The target is large ribosomal subunit protein bL21 from an unclassified Candidatus Omnitrophota organism.

Target sequence: MFSIIQIGSEQFKVTQGDVIFTNRLKSDKDKTVAIDKVLYYENGTDVRIGQPFLKDVKVTAKVVDHVLDKKVFTFKYSRRKSSSMQKGHRQKLTSLNITKITAN

Starting nanobody, numbered sequentially along the chain: EVQLVESGGGVVQPGGSLRLSCAASGFTLGDYPMYWYRQAAGIERELIASISTRGSTFYADSVKGRFTISRDNSENTMYLQMNSLRAEDTGLYYCVKLAEGYRILDEENAVWGQGTLVTVSS

Co-folded model of the target and the binder:
Amino acid sequence: MFSIIQIGSEQFKVTQGDVIFTNRLKSDKDKTVAIDKVLYYENGTDVRIGQPFLKDVKVTAKVVDHVLDKKVFTFKYSRRKSSSMQKGHRQKLTSLNITKITAN
Amino acid sequence: EVQLVESGGGVVQPGGSLRLSCAASGFTLGDYPMYWYRQAAGIERELIASISTRGSTFYADSVKGRFTISRDNSENTMYLQMNSLRAEDTGLYYCVKLAEGYRILDEENAVWGQGTLVTVSS
């Protein structure tokens, strides 16, 4: 049994118990989050495809932590010289634990 | 090569305590968030605790106040202290690390230990 969910511009194939890392959400640690964009659901022969989203499949997650991803460097290009100052950048992420997937 | 080895499982009466250990090799445990999962027969696996690189902890509601996650970076080892054990705590306990380059901690994209069995019997 699994679902495909969308958070922002990202899609995740999830089952209950999974932890996913998405771009930072506003919700605090330990809060329950309802996922409103469910694209797909499959449980044995019960297959549902959203058009675009399923309203009869509910996905619930809990905020585990807010973290920084590994550093990603960006180049700034200057016309006066080829070198640029590099600044380390770490994406702000939220980890979510998928606690329940229910289909009505 | 990244490895996780759980130990400390056993048979215990309700109300008893156990301390699980997770020895890590092939990476520095303190540089990554670490997770404890449990799986009982016929039930989906459950995240029960995690510890961040900064030492912030998370607990599932089912174990909050009874279980304590910790680590000893000098021994590269994570621990789970389990107090006030109940029959529903019976299962296989796994320590888990997200595989490098992935953003989903699931069966295929994570490094799992072999598991250690905890049995709480009356």
């Amino acid at each position: 049994m699994f679902s495909i969910i969308q958070i922002g511009s990202e899609q995740f194939k999830v089952t209950q118990g999974d932890v996913i890392f998405t771009n930072r959400l506003k919700s605090d640690k330990d809060k329950t989050v309802a996922i409103d964009k469910v694209l797909y659901y499959e449980n044995g022969t019960d297959v549902r495809i959203g058009q675009p989203f399923l309203k009869d499949v509910k996905v619930t997650a809990k905020v585990v932590d807010h973290v920084l991803d590994k550093k990603v460097f960006t180049f700034k290009y200057s016309r006066r010289k080829s070198s640029s100052m590099q600044k380390g950048h770490r994406q702000k992420l939220t980890s979510l634990n998928i606690t329940k997937i229910t289909a009505n | 090569e990244v490895q996780l080895v759980e130990s400390g499982g056993g048979v215990v009466q309700p109300g008893g305590s156990l301390r699980l250990s997770c020895a890590a090799s092939g990476f520095t445990l303190g540089d990554y968030p670490m997770y404890w999962y449990r799986q009982a027969a016929g039930i989906e696996r459950e995240l029960i605790a995690s510890i961040s690189t900064r030492g912030s902890t998370f607990y599932a509601d089912s174990v909050k106040g009874r279980f304590t996650i910790s680590r000893d970076n000098s021994e590269n080892t994570m621990y789970l202290q389990m107090n006030s054990l109940r029959a529903e705590d019976t299962g296989l306990y796994y320590c888990v690390k997200l595989a490098e380059g992935y953003r989903i901690l699931d069966e295929e994209n994570a490094v799992w230990g072999q598991g250690t069995l905890v049995t709480v019997s009356s």

All structures and changes in binding described here are computed predictions, not experimental observations.

We begin with F58R+L105V, which ranks far lower than the starting design. In the starting nanobody, F58 of CDR2 rests against target K62 and V64, while L105 of CDR3 lies against target V19 and pairs with its backbone. The mutant cannot be placed reliably. Arginine may be unwelcome beside a target lysine, but we cannot separate the edits. The start remains our working design.

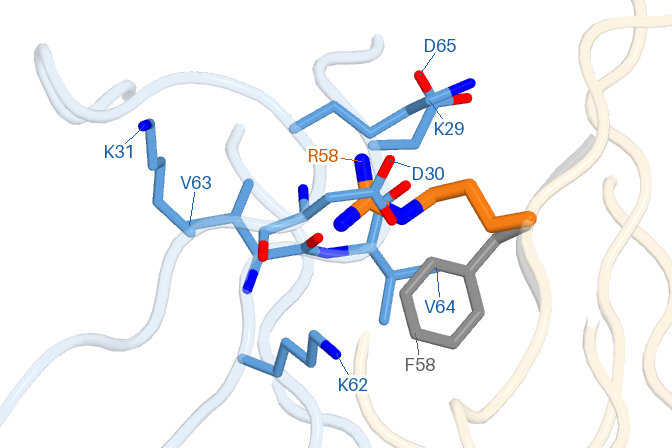
F58R is overlaid on the earlier pose near target K62 and V64, with the old side chain gray, the new one orange and target residues blue. These views use one predicted model apiece and draw its polar contacts as dashes; the description keeps to bonds found in a majority of the models.

With R103K+L105E, predicted affinity decreases sharply. The binder's R103 forms salt bridges with target E10 and D69, hydrogen-bonds to Q91 and the F21 backbone, and leans on F21 and L93. No dependable complex emerges for the mutant. Lysine keeps the charge but lacks arginine's flat, branched tip, and glutamate probably suits the target's nonpolar V19 poorly.

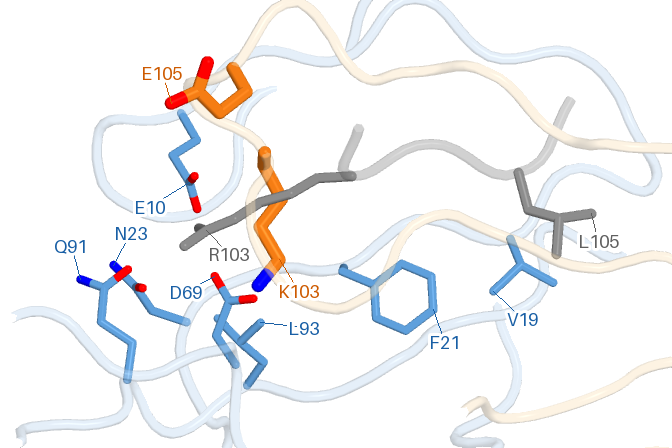
R103K+L105E is overlaid on the earlier pose near target E10, V19, F21 and D69.

F58V+R103Y+L105S is computed to be strongly unfavorable. Its binding geometry is uncertain, so we reason from what is removed: the ring against target V64, the positive charge between target E10 and D69, and the hydrophobic cover over target V19.

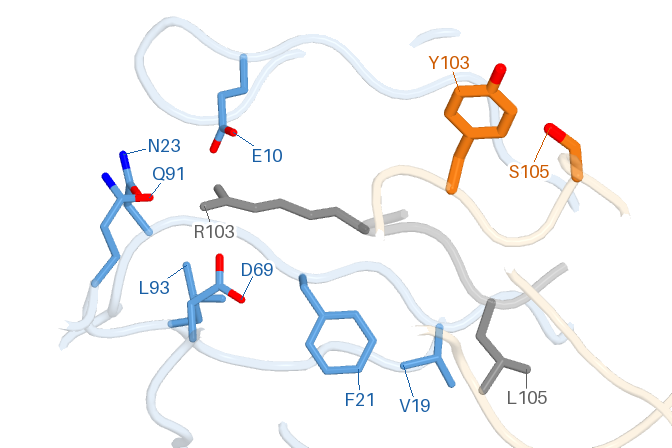
R103Y+L105S is overlaid on the earlier pose near target E10, V19 and D69.

Next, Y35I+F58L+I104Y comes out far behind in the prediction. In the working design, Y35 of CDR1 only grazes target F21, and the binder's I104 sits against target F12 and I20. Tyrosine might crowd that spot, and leucine might fill position 58 poorly, but there is no trustworthy pose in which to check.

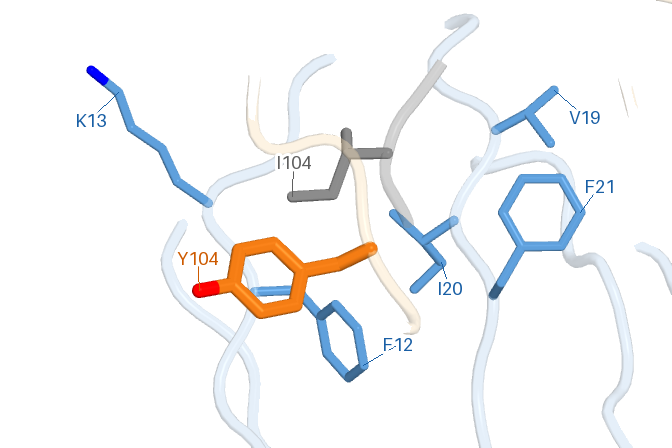
I104Y is shown with target F12, K13 and I20.

Y35L+R103E is predicted to be very harmful, and it leaves the nanobody's placement unresolved. Binder position 35 has little contact to lose. Position 103, though, now offers an acid to the target's acidic E10 and D69, plausibly turning attraction into repulsion.

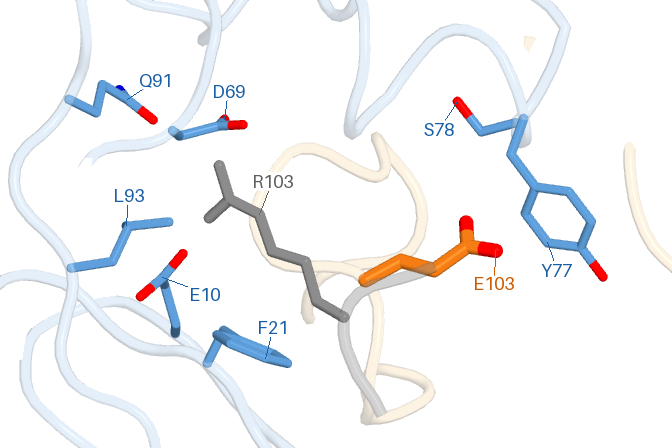
R103E is shown with target E10, F21 and D69.

L98K+R103S ranks much lower, with no convincing bound structure. The binder's L98 and R103 both lie against the ring of target F21. A charged lysine and a short serine probably cover that ring less well, and serine cannot replace the salt bridges.

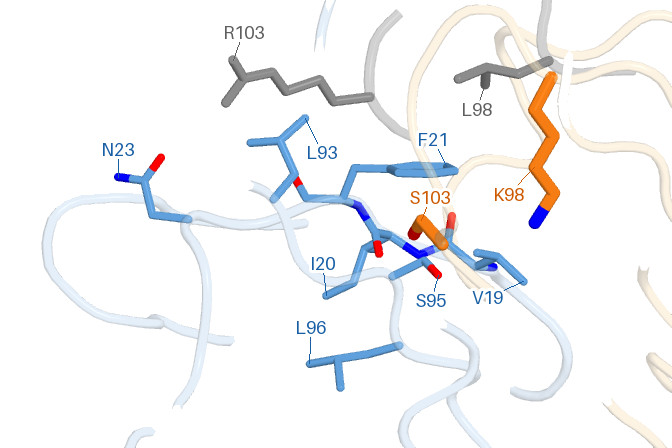
L98K+R103S is overlaid on the earlier pose near target F21 and L93.

With A99K+I104K, predicted affinity increases, and this becomes the working design. Binder position 99 has no lasting contact before or after. K104 gives up isoleucine's contact with target F12 but stays against I20, adding a hydrogen bond to the target's K13 backbone and a salt bridge with its D18. Lysine seems to suit the site because its stem is nonpolar and its tip is charged.

Elsewhere, binder Y35 settles onto target F21, Y37 hydrogen-bonds to the target's V19 backbone, and E44 to target T15. The close approach of like charges between binder D106 and target D18 also disappears, so the gain may have several sources.

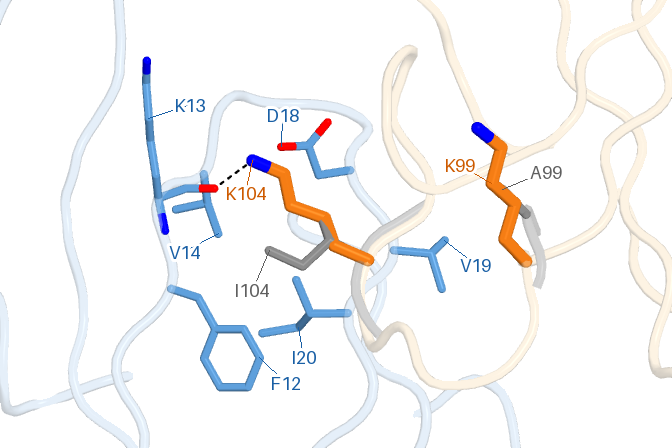
A99K+I104K is shown with target F12, K13, D18 and I20.

S52N+S56K, in CDR2, is predicted to be harmless, ranking about level with the working design. Where serine only brushes target D65, the binder's N52 rests on it and makes a hydrogen bond. Meanwhile K56 loses serine's hydrogen bond to target K29. Gain and loss may cancel, and neither edit is kept.

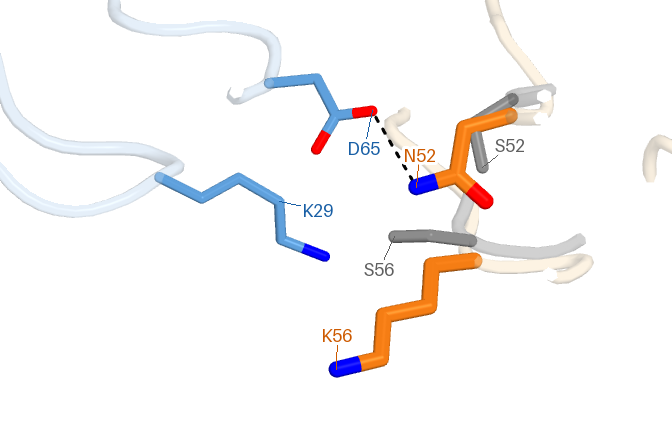
S52N+S56K is shown with target K29 and D65.

R103N+L105Y is computed to be highly unfavorable. The binder's N103 only skims target E10, F12 and F21, without arginine's salt bridges or backbone hydrogen bond. Y105 loses the backbone pairing with target V19 and finds no steady partner. Notice that side-chain edits cost backbone bonds here, which suggests that these side chains help hold CDR3 along the target strand.

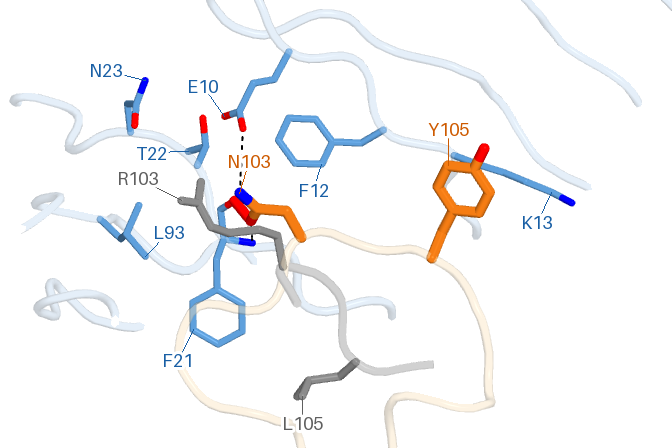
R103N+L105Y is shown with target E10, F12 and F21.

F58I+R103E falls far behind in the prediction and has no reliable pose. It removes the binder ring that now spans target D30, K62 and V64, and reverses the charge facing target E10 and D69. Either edit could be costly.

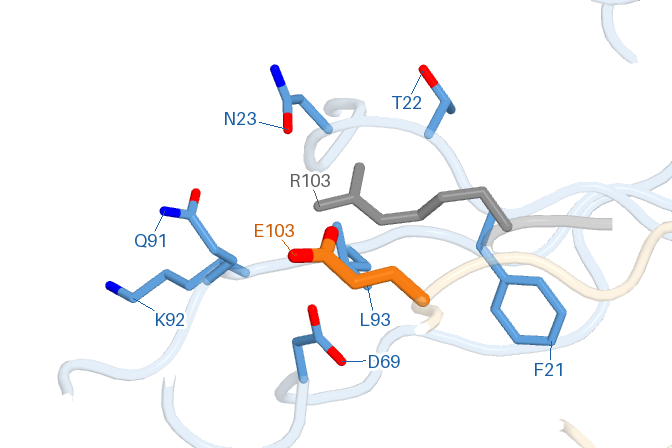
R103E is overlaid on the earlier pose near target F21, D69 and L93.

For S56Q+R103F+K104I, predicted affinity drops steeply, and the new contacts cannot be read with confidence. Besides replacing the serine that bonds to target K29, this mutant strips CDR3 of the charges that meet target E10, D69 and D18. Hydrophobic bulk is presumably no substitute for them.

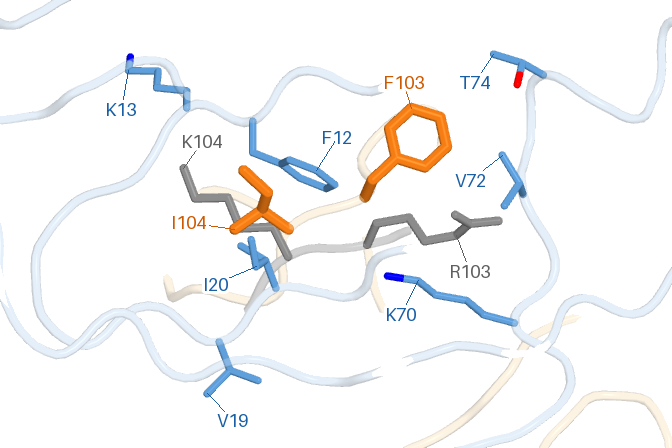
R103F+K104I is shown with target F12, K13 and I20.

S50T+L105V comes out ahead in the prediction and becomes the working design. Threonine's extra methyl group lets binder position 50 sit against target V64, which serine hardly reaches. V105 keeps both the backbone bond and the packing with target V19, though it loses contact with F21. Binder R54 gains a salt bridge with target D65. Against that, the recently gained contacts of binder Y35, Y37 and E44 go, and D106 is again near target D18.

Valine is evidently tolerated at 105 in this setting, which points to F58R as the likelier problem in our first mutant.

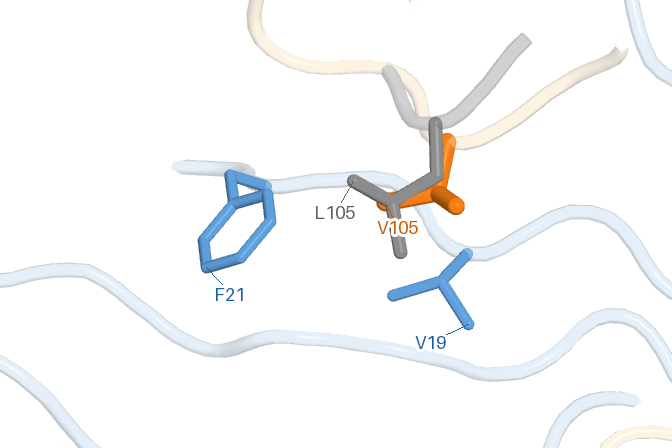
L105V is shown with target V19 and F21.

R54F+F58L+R103T ranks far lower, without a credible binding arrangement. The arginines that pair with target D65, E10 and D69 are gone, along with the ring over target V64, so CDR2 and CDR3 probably lose their hold together.

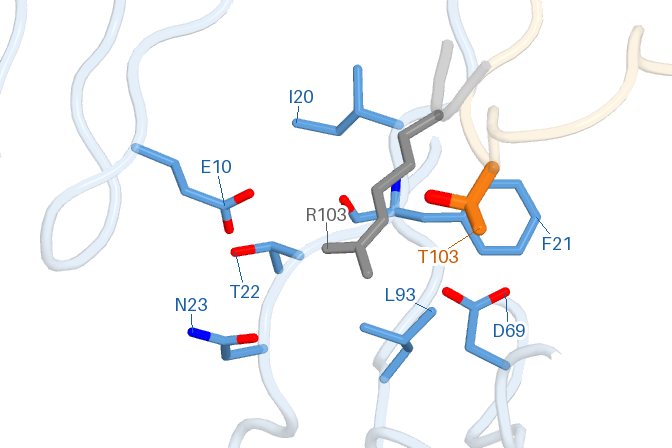
R103T is overlaid on the earlier pose near target E10, F21 and D69.

T57N+F58Y+E100M is predicted to be very harmful. The binder's N57 preserves the backbone hydrogen bond to target K29. Y58, however, keeps target V64 while losing D30 and K62, and M100 forfeits a salt bridge with target K70. Better charge pairing around target D18 does not compensate. Even an added hydroxyl may be awkward at 58, although the lost salt bridge could matter as well.

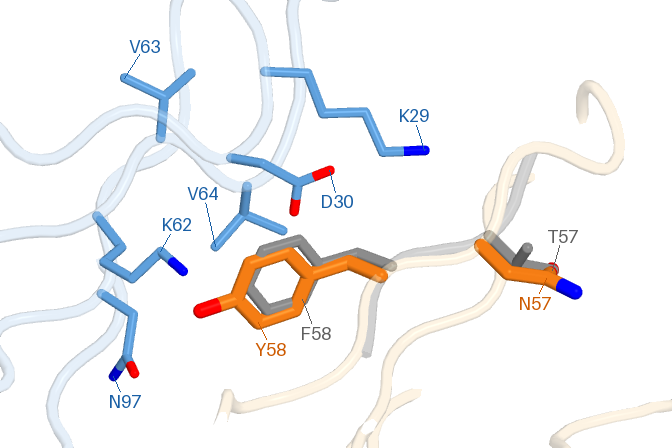
T57N+F58Y is shown with target K29, D30, K62 and V64.

S56W+R103L+D106R is computed to be strongly unfavorable and yields no settled pose. On paper, D106R relieves the repulsion with target D18. Any such benefit seems outweighed by losing the binder's R103 salt bridges, by putting a bulky tryptophan beside target K29, or by both.

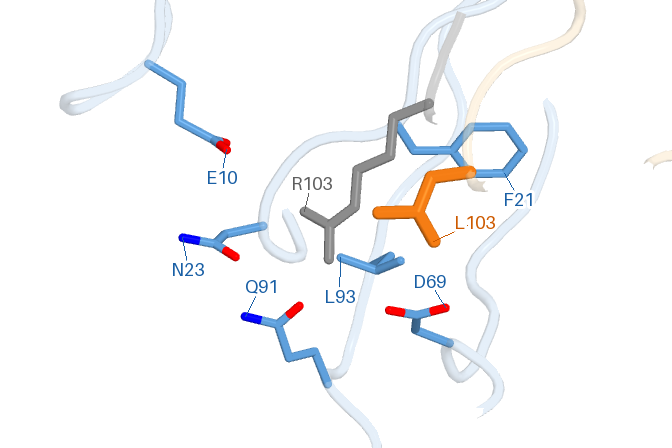
R103L is shown with target E10, F21 and D69.

V105L+E107K+A110G ranks higher, and we carry it forward as the working design. The restored leucine makes the same kinds of contact with target V19 as valine does. Binder positions 107 and 110 have no persistent target contact before or after, and S56 loses its hydrogen bond to target K29. The contacts do not explain this gain.

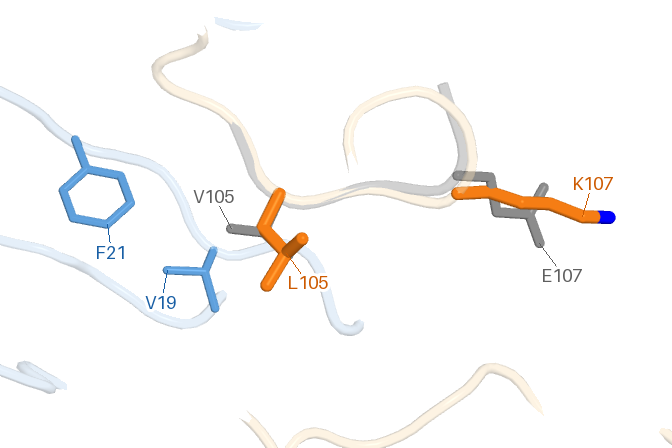
V105L+E107K is shown with target V19 and F21.

With S52G+G101P, predicted affinity decreases greatly. Binder S52 has only a glancing contact with target D65, and G101 has no steady one, yet the nanobody shifts. Its Y102 moves onto target F21 and L93, while T50 leaves target V64, and its R54 and K64 lose their salt bridges with target D65 and D30. Glycine loosens a backbone and proline restricts it, so altered loop shape is a plausible cause.

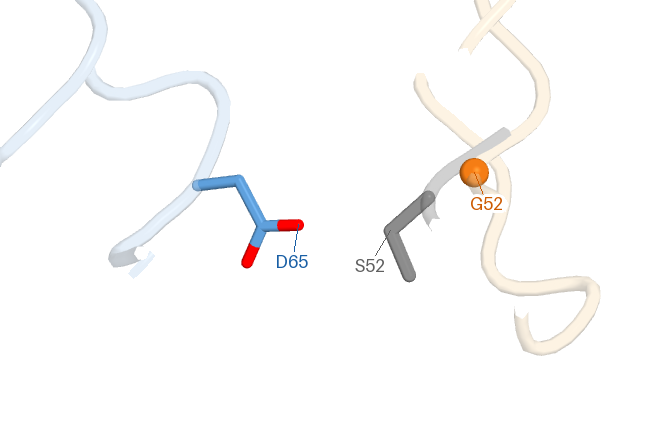
S52G is shown with target D65.

K104D+L105Y lands far behind in the prediction, with no well-defined complex. Aspartate cannot donate lysine's hydrogen bond to the target's K13 backbone, and it would bring negative charge toward target D18. Tyrosine may also be too large beside target V19.

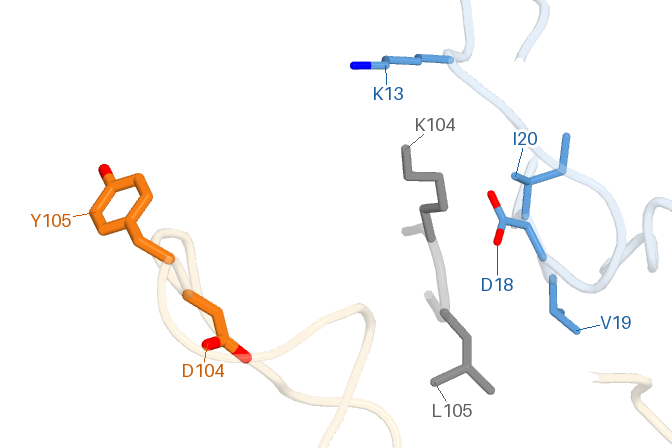
K104D+L105Y is overlaid on the earlier pose near target K13, D18, V19 and I20.

F58K+R103E ranks much lower. The nanobody adopts a different pose, in which neither new residue holds a steady contact. That fits a picture in which the ring over target K62 and V64 and the arginine between target E10 and D69 help set the binder's orientation.

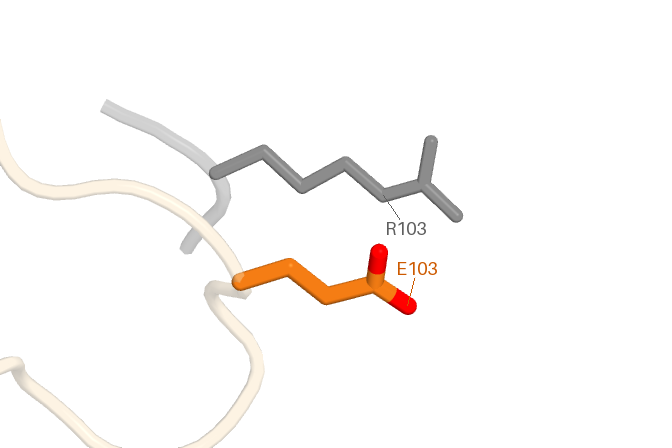
R103E is shown with the earlier binder overlaid on the mutant's pose.

The best design overall is therefore the one carrying S50T+A99K+I104K+E107K+A110G, with leucine back at 105. It comes out far ahead of the start, and its interface is predicted with confidence.

Final sequence: EVQLVESGGGVVQPGGSLRLSCAASGFTLGDYPMYWYRQAAGIERELIATISTRGSTFYADSVKGRFTISRDNSENTMYLQMNSLRAEDTGLYYCVKLKEGYRKLDKENGVWGQGTLVTVSS

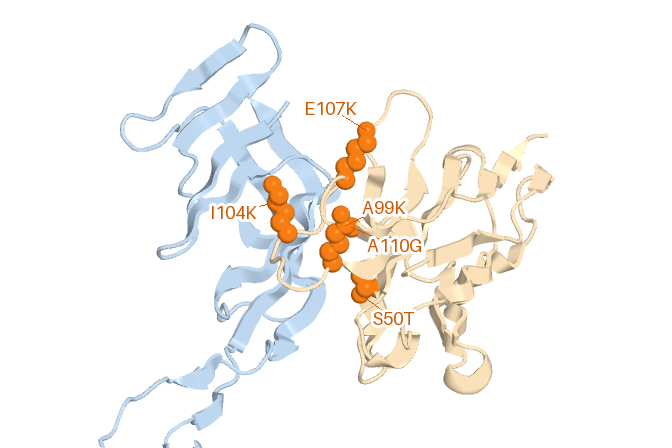
The whole final complex has the target in pale blue, the binder in pale orange and the side chains that differ from the start as orange spheres.

So what does this target want? The predictions favor a CDR3 whose backbone pairs with the target strand at V19 and F21. Along that loop, they favor arginine at 103 to reach target E10 and D69, lysine at 104 to lie along target I20 and bond to the K13 backbone, and leucine or valine at 105. Binder L98 adds cover for target F21.

In CDR2, they favor phenylalanine at 58 and threonine at 50 around target V64, with arginine at 54 facing target D65. The framework contributes salt bridges from binder R45, D61 and K64 to target D18, K62 and D30, respectively, though no edit tests them.

The edits all come in groups, so each single-residue preference is an inference. Still, every mutant that replaces the binder's R103 or F58 ranks far lower, even when the swap is conservative. The predictions favor keeping both, and avoiding acids at 103 to 105, tyrosine at 104 or 105, and edits that may reshape the loops enough to shift the pose.